Scientist: A cysteine lies at the end of the target strand that this 65-residue minibinder pairs with. The target is a VCBS repeat-containing protein from Pseudothauera lacus.

Target sequence: MLLAVGHCDGDSTRTISVHYRGSALEPYRRVLEIGQDTAEAPLGGAALLDVDGDGEHEMELRGMCGAGPNCEGSIYRLNRDRADMFLFFSGGYARLAYIDGHLVESGRSSCCSWEHHVFRPHSAFEPVEESEMEYRVIVGMSIRADADDDTTCTFLDRQGRIVLPQSQDLLQLCEIYGADYVLAQPDALPR

Starting binder: QDDRLRFEVEDADDDDDDDDDDDVPVVVTLTKNGIEPRLELREGPQEKEFRQDGFTLFVNRVLVN

Here is the predicted structure of the unmutated complex.
Amino acid sequence: MLLAVGHCDGDSTRTISVHYRGSALEPYRRVLEIGQDTAEAPLGGAALLDVDGDGEHEMELRGMCGAGPNCEGSIYRLNRDRADMFLFFSGGYARLAYIDGHLVESGRSSCCSWEHHVFRPHSAFEPVEESEMEYRVIVGMSIRADADDDTTCTFLDRQGRIVLPQSQDLLQLCEIYGADYVLAQPDALPR
Amino acid sequence: QDDRLRFEVEDADDDDDDDDDDDVPVVVTLTKNGIEPRLELREGPQEKEFRQDGFTLFVNRVLVN
């Protein structure tokens, strides 16, 4: 898989294309071609990565950032026939990762809280839908003076009810607060 | 018509001297509709940035299993 990103000097738009071949014996085919306003693109904002650790690479495209660590982000995946890439996920995050088959969108939700949106995609070959969010996880910093690691962690279901996760691996999200706190990365999933 | 840059990717067309057990070098060809000259860039299996008069190009290649 090959990612090409370029622009002419003075243009306000960069071109991003992805080219795919199934083996070294096949020619490359263009599977994605998109334009992006350079004013919306952070430096190094297009990358090939294996988000779910399945050995097949996705293309992440980052966009406009807010004042904090959260930026727009999109994940493009090959379709089932490997003929085209499609928009699999779109959101606003500081980090995106897979944990126990869940796609986790993580970012700052306030000056004193970090929030994880936990999706369970029903298919690797269809866009992730908002209805596939199983949990919102809110990690709040305690203002108590007696411990630096004294945080609150709340799992909310789609109805906003406080619940426990069915997956024990998701409890590790309670340890994630801030951009420097790493629980998993797109290519750091269990292999 | 959209006049943005387009990329074409193909394997290098001359491998009579190279042993093909590595990934064949690729040629990334840039085109733009209108009066812009076409550029032909050779690229290996590695991440590379190219800067020439009027253009900036970044290429990243990941090998398939």

How do they meet?

Colleague: The structures and outcomes here are all computed, and none has been confirmed by experiment. That cysteine, target C8, touches binder K32 and F55. The binder's fifth strand and the loop before it form backbone hydrogen bonds along target M1 to D9. From its first strand, F7 rests against target A4, V5 and T15, and V9 against L2, H19 and Y28.

Scientist: What happens with the binder mutations R4Q, K32F, V59K and N65D?

Colleague: They are predicted to be deleterious, so the starting design stays. No reliable pose emerges, which leaves only inference. Phenylalanine cannot keep the salt bridge from loop residue K32 to target D11, and V59K puts a charge where valine met target L2. R4 had touched target G35, while N65 had no steady partner.

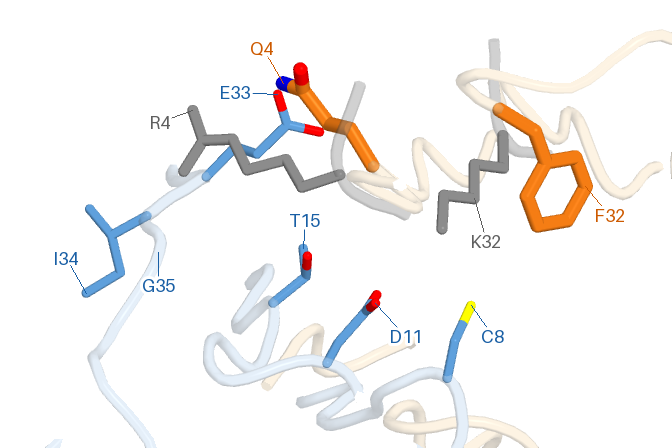
K32F and R4Q on the earlier pose, with old side chains gray, new ones orange, and target residues including C8, D11 and G35 blue. The close-ups each come from a single predicted structure, whose polar contacts are dashed; only those that persist from model to model count as bonds in the text.

Scientist: And G54I with V62P?

Colleague: That pair is also predicted to be deleterious and is dropped, again without a trustworthy pose. Binder G54 and V62 made backbone hydrogen bonds to target D9 and M1, at opposite ends of the pairing. Proline lacks an amide hydrogen and isoleucine restricts a loop more than glycine, so either could disturb it.

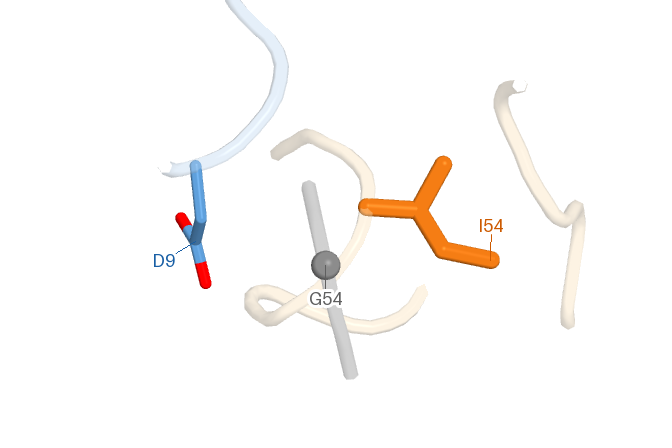
G54I laid onto the earlier pose, beside target D9.

Scientist: How about N60Q and V64L in the fifth strand?

Colleague: This design is predicted to be beneficial and becomes the best design so far. Q60 keeps the backbone bond to target L3, while its longer side chain lies against L3 and L48 and hydrogen-bonds to the L48 backbone. L64 settles on target Y20, which valine only grazed. Extra reach may help at either position.

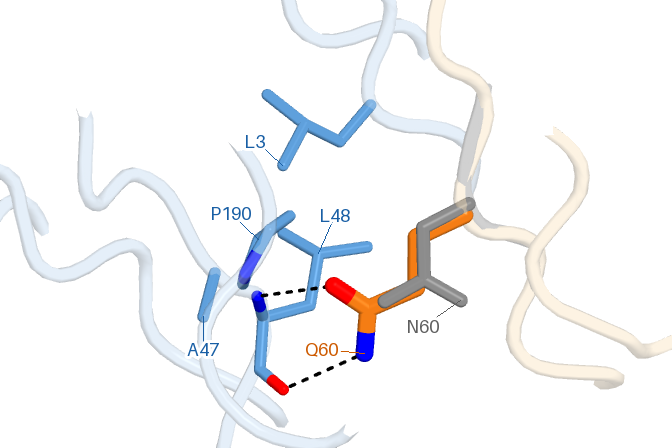
N60Q with target L3, A47 and L48.

Scientist: From there, what do E8P and L64V do?

Colleague: Their effect is predicted to be neutral, and neither is kept. Proline removes the first strand's salt bridge to target R30, and valine withdraws from target Y20. Binder L5 and F7 also lose backbone hydrogen bonds to target T15 and R30. The contacts don't explain why this costs so little.

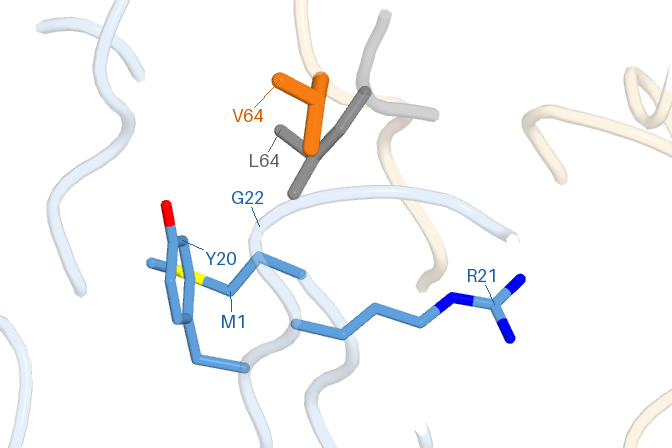
L64V near target M1, Y20, R21 and G22.

Scientist: Suppose the mutations are R6E, F7W, V59M and L64M.

Colleague: Together they are predicted to be neutral, so the best design so far stands. W7 gains a hydrogen bond to target S17 but leaves V5, M59 adds target A4, and M64 adds target M1. Meanwhile, the salt bridges from binder positions 6, 8 and 32 disappear. Added packing may offset the lost charge pairing.

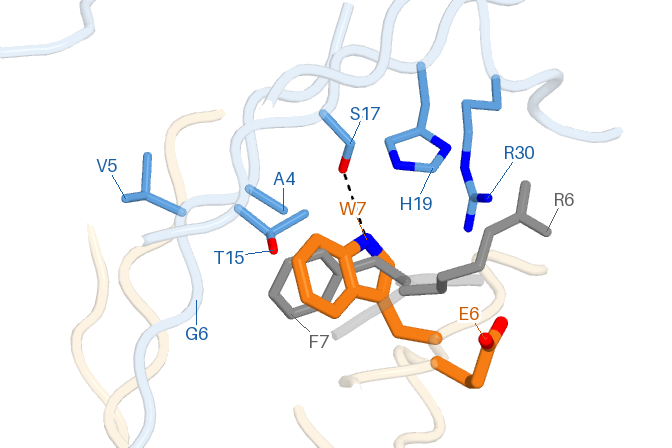
F7W and R6E among target residues including A4, T15, S17 and R30.

Scientist: What about R4K and R6Q?

Colleague: Again the change is predicted to be neutral, and it isn't carried forward. Neither new residue holds a steady contact. R6 paired with target E33 but also sat near the positive target R30, so removing it may cancel an attraction and a repulsion together. Binder E8 loses its bridge to R30 too, which suggests these charge pairs are dispensable here.

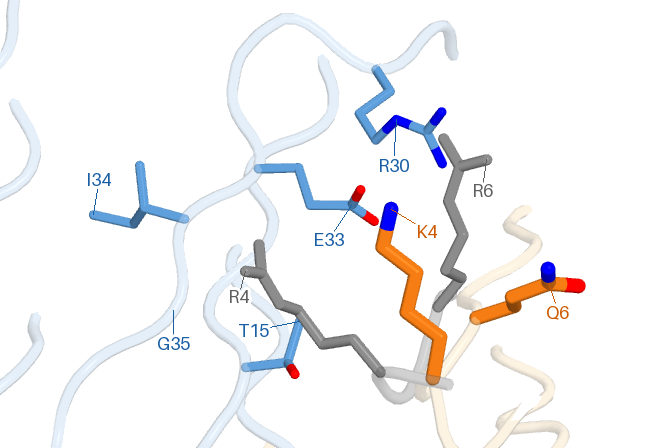
R6Q and R4K with target T15, R30, E33, I34 and G35.

Scientist: What comes of D14P, K32R, F55M and R61L?

Colleague: The combination is predicted to be beneficial, making this the best design so far. R61 sat near the like charge of target R21, whereas L61 lies against target A4, plausibly a better match for that nonpolar surface. M55 keeps target C8 but gives up G6 and H7, R32 still pairs with target D11, and loop residue P14 has no steady contact.

The pose also shifts, with the fifth strand sliding by two residues. Binder T56 now pairs with target D9, F58 with H7, Q60 with V5 and L64 with M1, and binder L41 reaches target L2. No single mutation can take the credit.

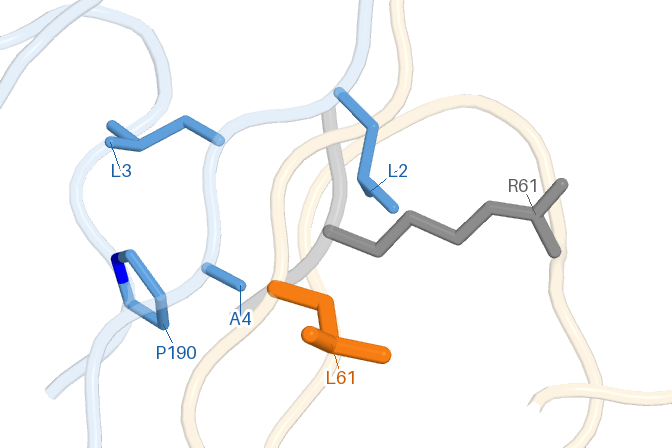
R61L with target L2, L3 and A4, the old binder laid onto the new pose.

Scientist: On that background, what of F7L, F58Q, V59I and Q60N?

Colleague: They are predicted to be deleterious and are discarded. The backbone bonds at these positions survive, but Q58 loses the ring's packing against target H7 and D9, and L7 trades target V5 and G6 for S17. Position 59 only skims the target either way. Losing aromatic surface is a plausible cause.

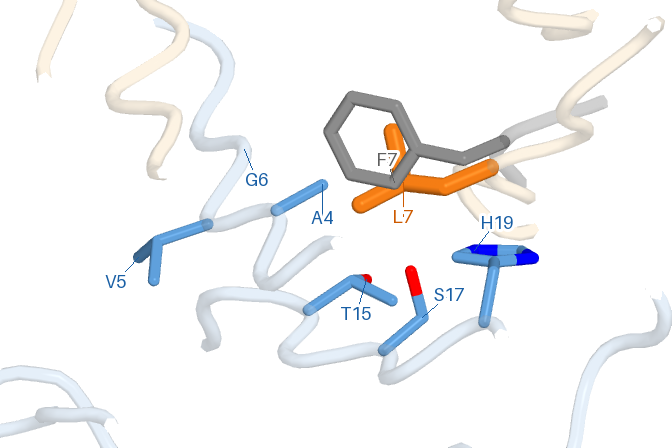
F7L with target A4, V5, G6, T15, S17 and H19.

Scientist: And R32K together with L64I?

Colleague: These are predicted to be beneficial, and both enter the best design so far. The restored lysine keeps the bridge to target D11 and adds packing against C8. I64 has the same target partners as leucine, M1, L48 and H57, though its beta-branched side chain may favor the strand shape. Elsewhere, binder L5 gains target H7, and L41 gains target Y28.

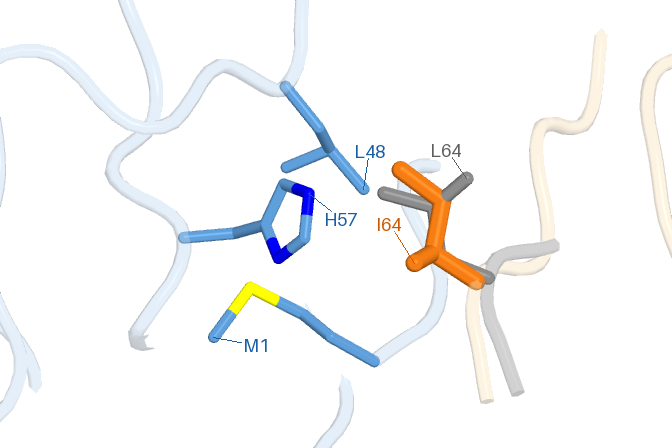
L64I beside target M1, L48 and H57.

Scientist: How does a design with M55L and I64L fare?

Colleague: It is predicted to be strongly deleterious and is set aside. L55 hardly reaches target C8, the strand slips back to its earlier pairing, and L64 leaves target M1, L48 and H57 for Y20. Binder L41 loses target L2 and Y28. Leucine at 64 was compatible with the newer pairing before, so it is unlikely to explain the slip alone.

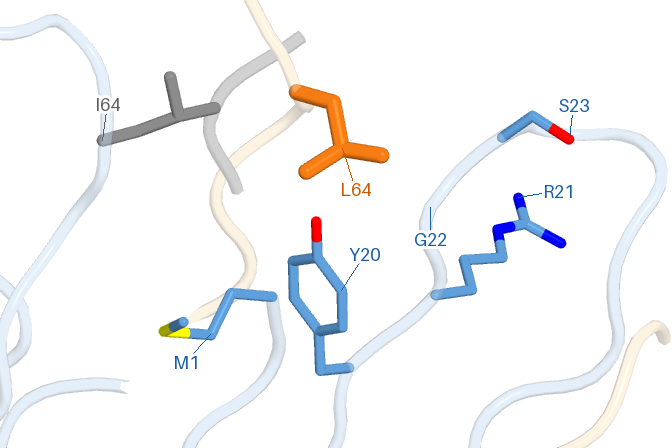
I64L near target M1, Y20 and R21, with the old binder overlaid on the new pose.

Scientist: What if L5S, R6E, Q60M and I64V come together?

Colleague: The result is predicted to be strongly deleterious, so none stays. S5 gives up leucine's packing on target G6 and H7 and bonds to E33, while binder E6 turns to target T15. M60 pairs with target L3 instead of V5, as in the earlier alignment, and V64 has no lasting contact. Methionine's packing against target L3, A47 and L48 may encourage that shift.

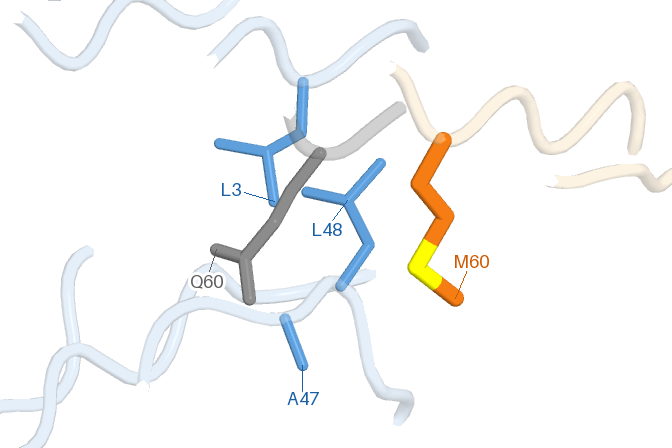
Q60M with target L3, A47 and L48, the old binder superimposed on the new pose.

Scientist: What do D22A and L63P do?

Colleague: They too are predicted to be strongly deleterious, and the best design so far is unchanged. Loop position 22 has no steady contact either way, but L63 lay against target L2 and Y28, and proline loses both. The pose moves, and binder L41 leaves the same patch. Proline probably distorts the strand as well as removing hydrophobic surface.

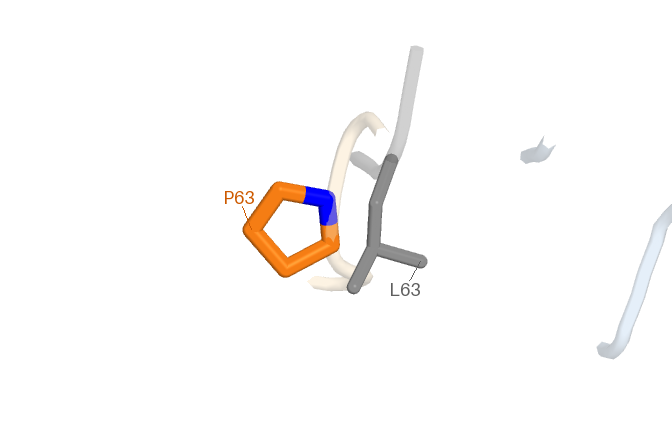
L63P with the old binder laid onto the new pose and no target residue near enough to draw.

Scientist: Consider E8D, V26L, M55F and Q60E.

Colleague: That set is predicted to be deleterious and isn't adopted. D8 still bridges to target R30, F55 still touches C8, and E60 keeps the backbone bond to V5. However, L26 in the second strand loses target Y28, as does binder L41, while V9 loses target L2 and K32 loses C8. The cost may lie in this thinner packing.

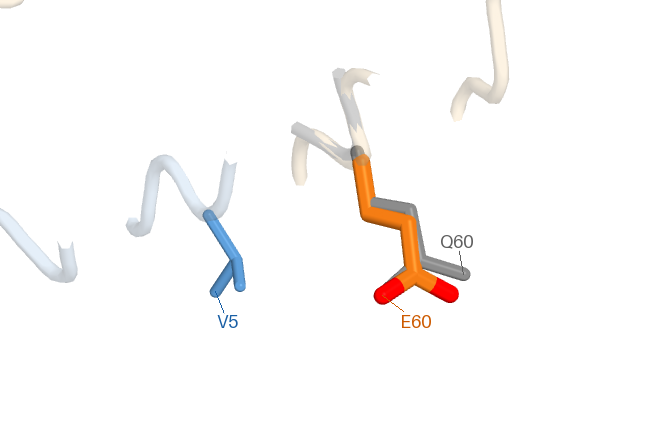
Q60E next to target V5.

Scientist: What about D17L and I35E, both in binder loops?

Colleague: The pair is predicted to be strongly deleterious and is left out. Neither position has a steady target contact before or after, so direct contacts don't explain it. Binder F7, L41 and L61 lose target G6, Y28 and L2 respectively, which might reflect a change in the binder's own fold.

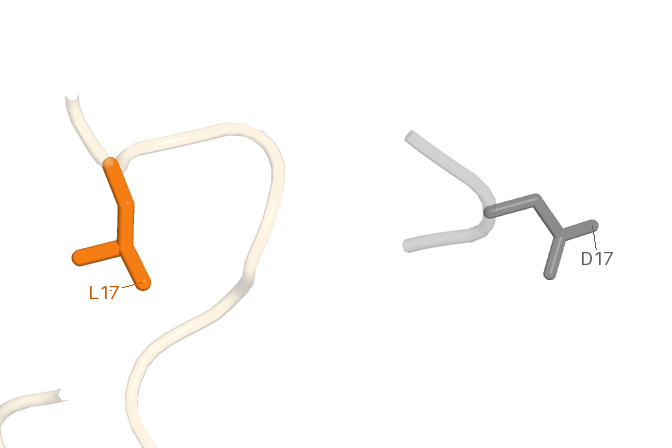
D17L with the old binder overlaid on the new pose and no target residue within drawing range.

Scientist: And P25V with K32R?

Colleague: Strongly deleterious is the prediction, so P25 and K32 remain. Arginine keeps the bridge to target D11 but loses C8. Binder L57 also loses C8, and L41 loses target Y28. Arginine at 32 appeared in an earlier beneficial design, so it may not account for the whole drop. P25 has no steady target partner but may stiffen its loop.

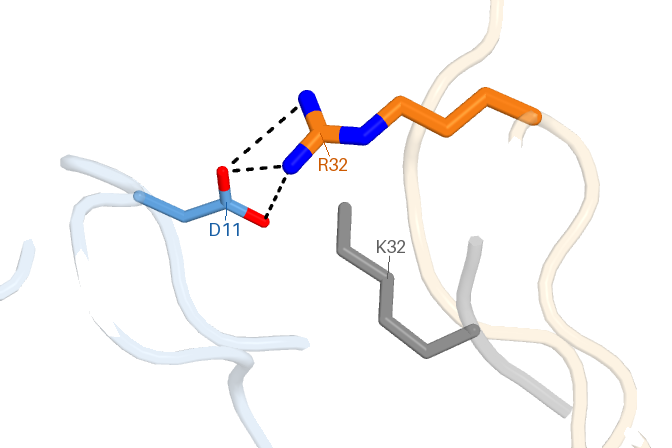
K32R beside target D11, with the old binder laid onto the new pose.

Scientist: How do P37A and P45E turn out?

Colleague: They are predicted to be deleterious, and both prolines stay. Neither loop position 37 nor position 45 in the fourth strand holds on to the target, before or after. Binder V62 gains target L3, but F7, L41 and L61 each lose some packing. Any cause is probably indirect, perhaps a less rigid scaffold.

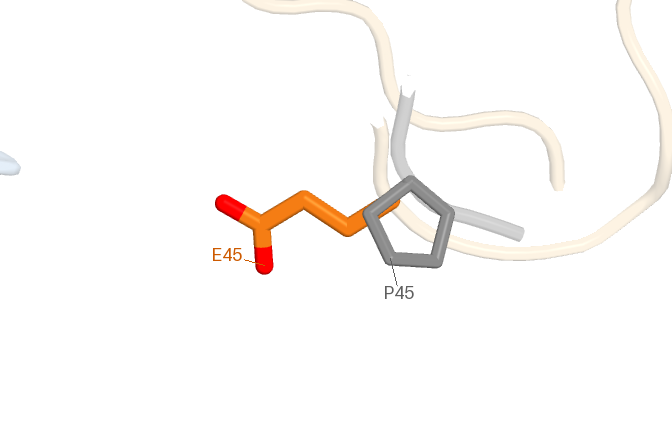
P45E, with no target residue close enough to show.

Scientist: Which design is best overall?

Colleague: The one reached with R32K and L64I. It differs from the start by D14P, F55M, N60Q, R61L and V64I, and is predicted to be far better, with a confidently modelled interface.

Final binder: QDDRLRFEVEDADPDDDDDDDDDVPVVVTLTKNGIEPRLELREGPQEKEFRQDGMTLFVQLVLIN

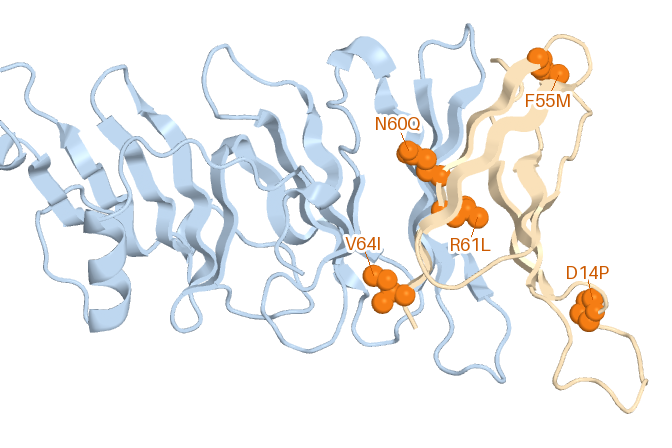
The whole final complex, with the target pale blue, the binder pale orange, and side chains that differ from the start as orange spheres.

Scientist: So what does this target want from a binder?

Colleague: The predictions favor a strand whose backbone pairs binder T56, F58, Q60, V62 and I64 with target D9, H7, V5, L3 and M1. They favor aliphatic side chains at binder 9, 26, 41, 61 and 63, covering the patch around target L2 and Y28. The preferred design also has leucine at 5, aromatic rings at 7 and 58, and isoleucine at 64 against target L48 and H57. Around target C8 it places M55, L57 and K32, whose charge also meets target D11. The salt bridges from binder 6 and 8 look less important.

The predictions disfavor proline in the pairing strand, combinations that slide it back to the starting alignment, and those that uncover target Y28. Replacing binder I35 or the scaffold prolines also looks risky, even without direct contact. Because the mutations came in groups, each single-position preference remains an inference.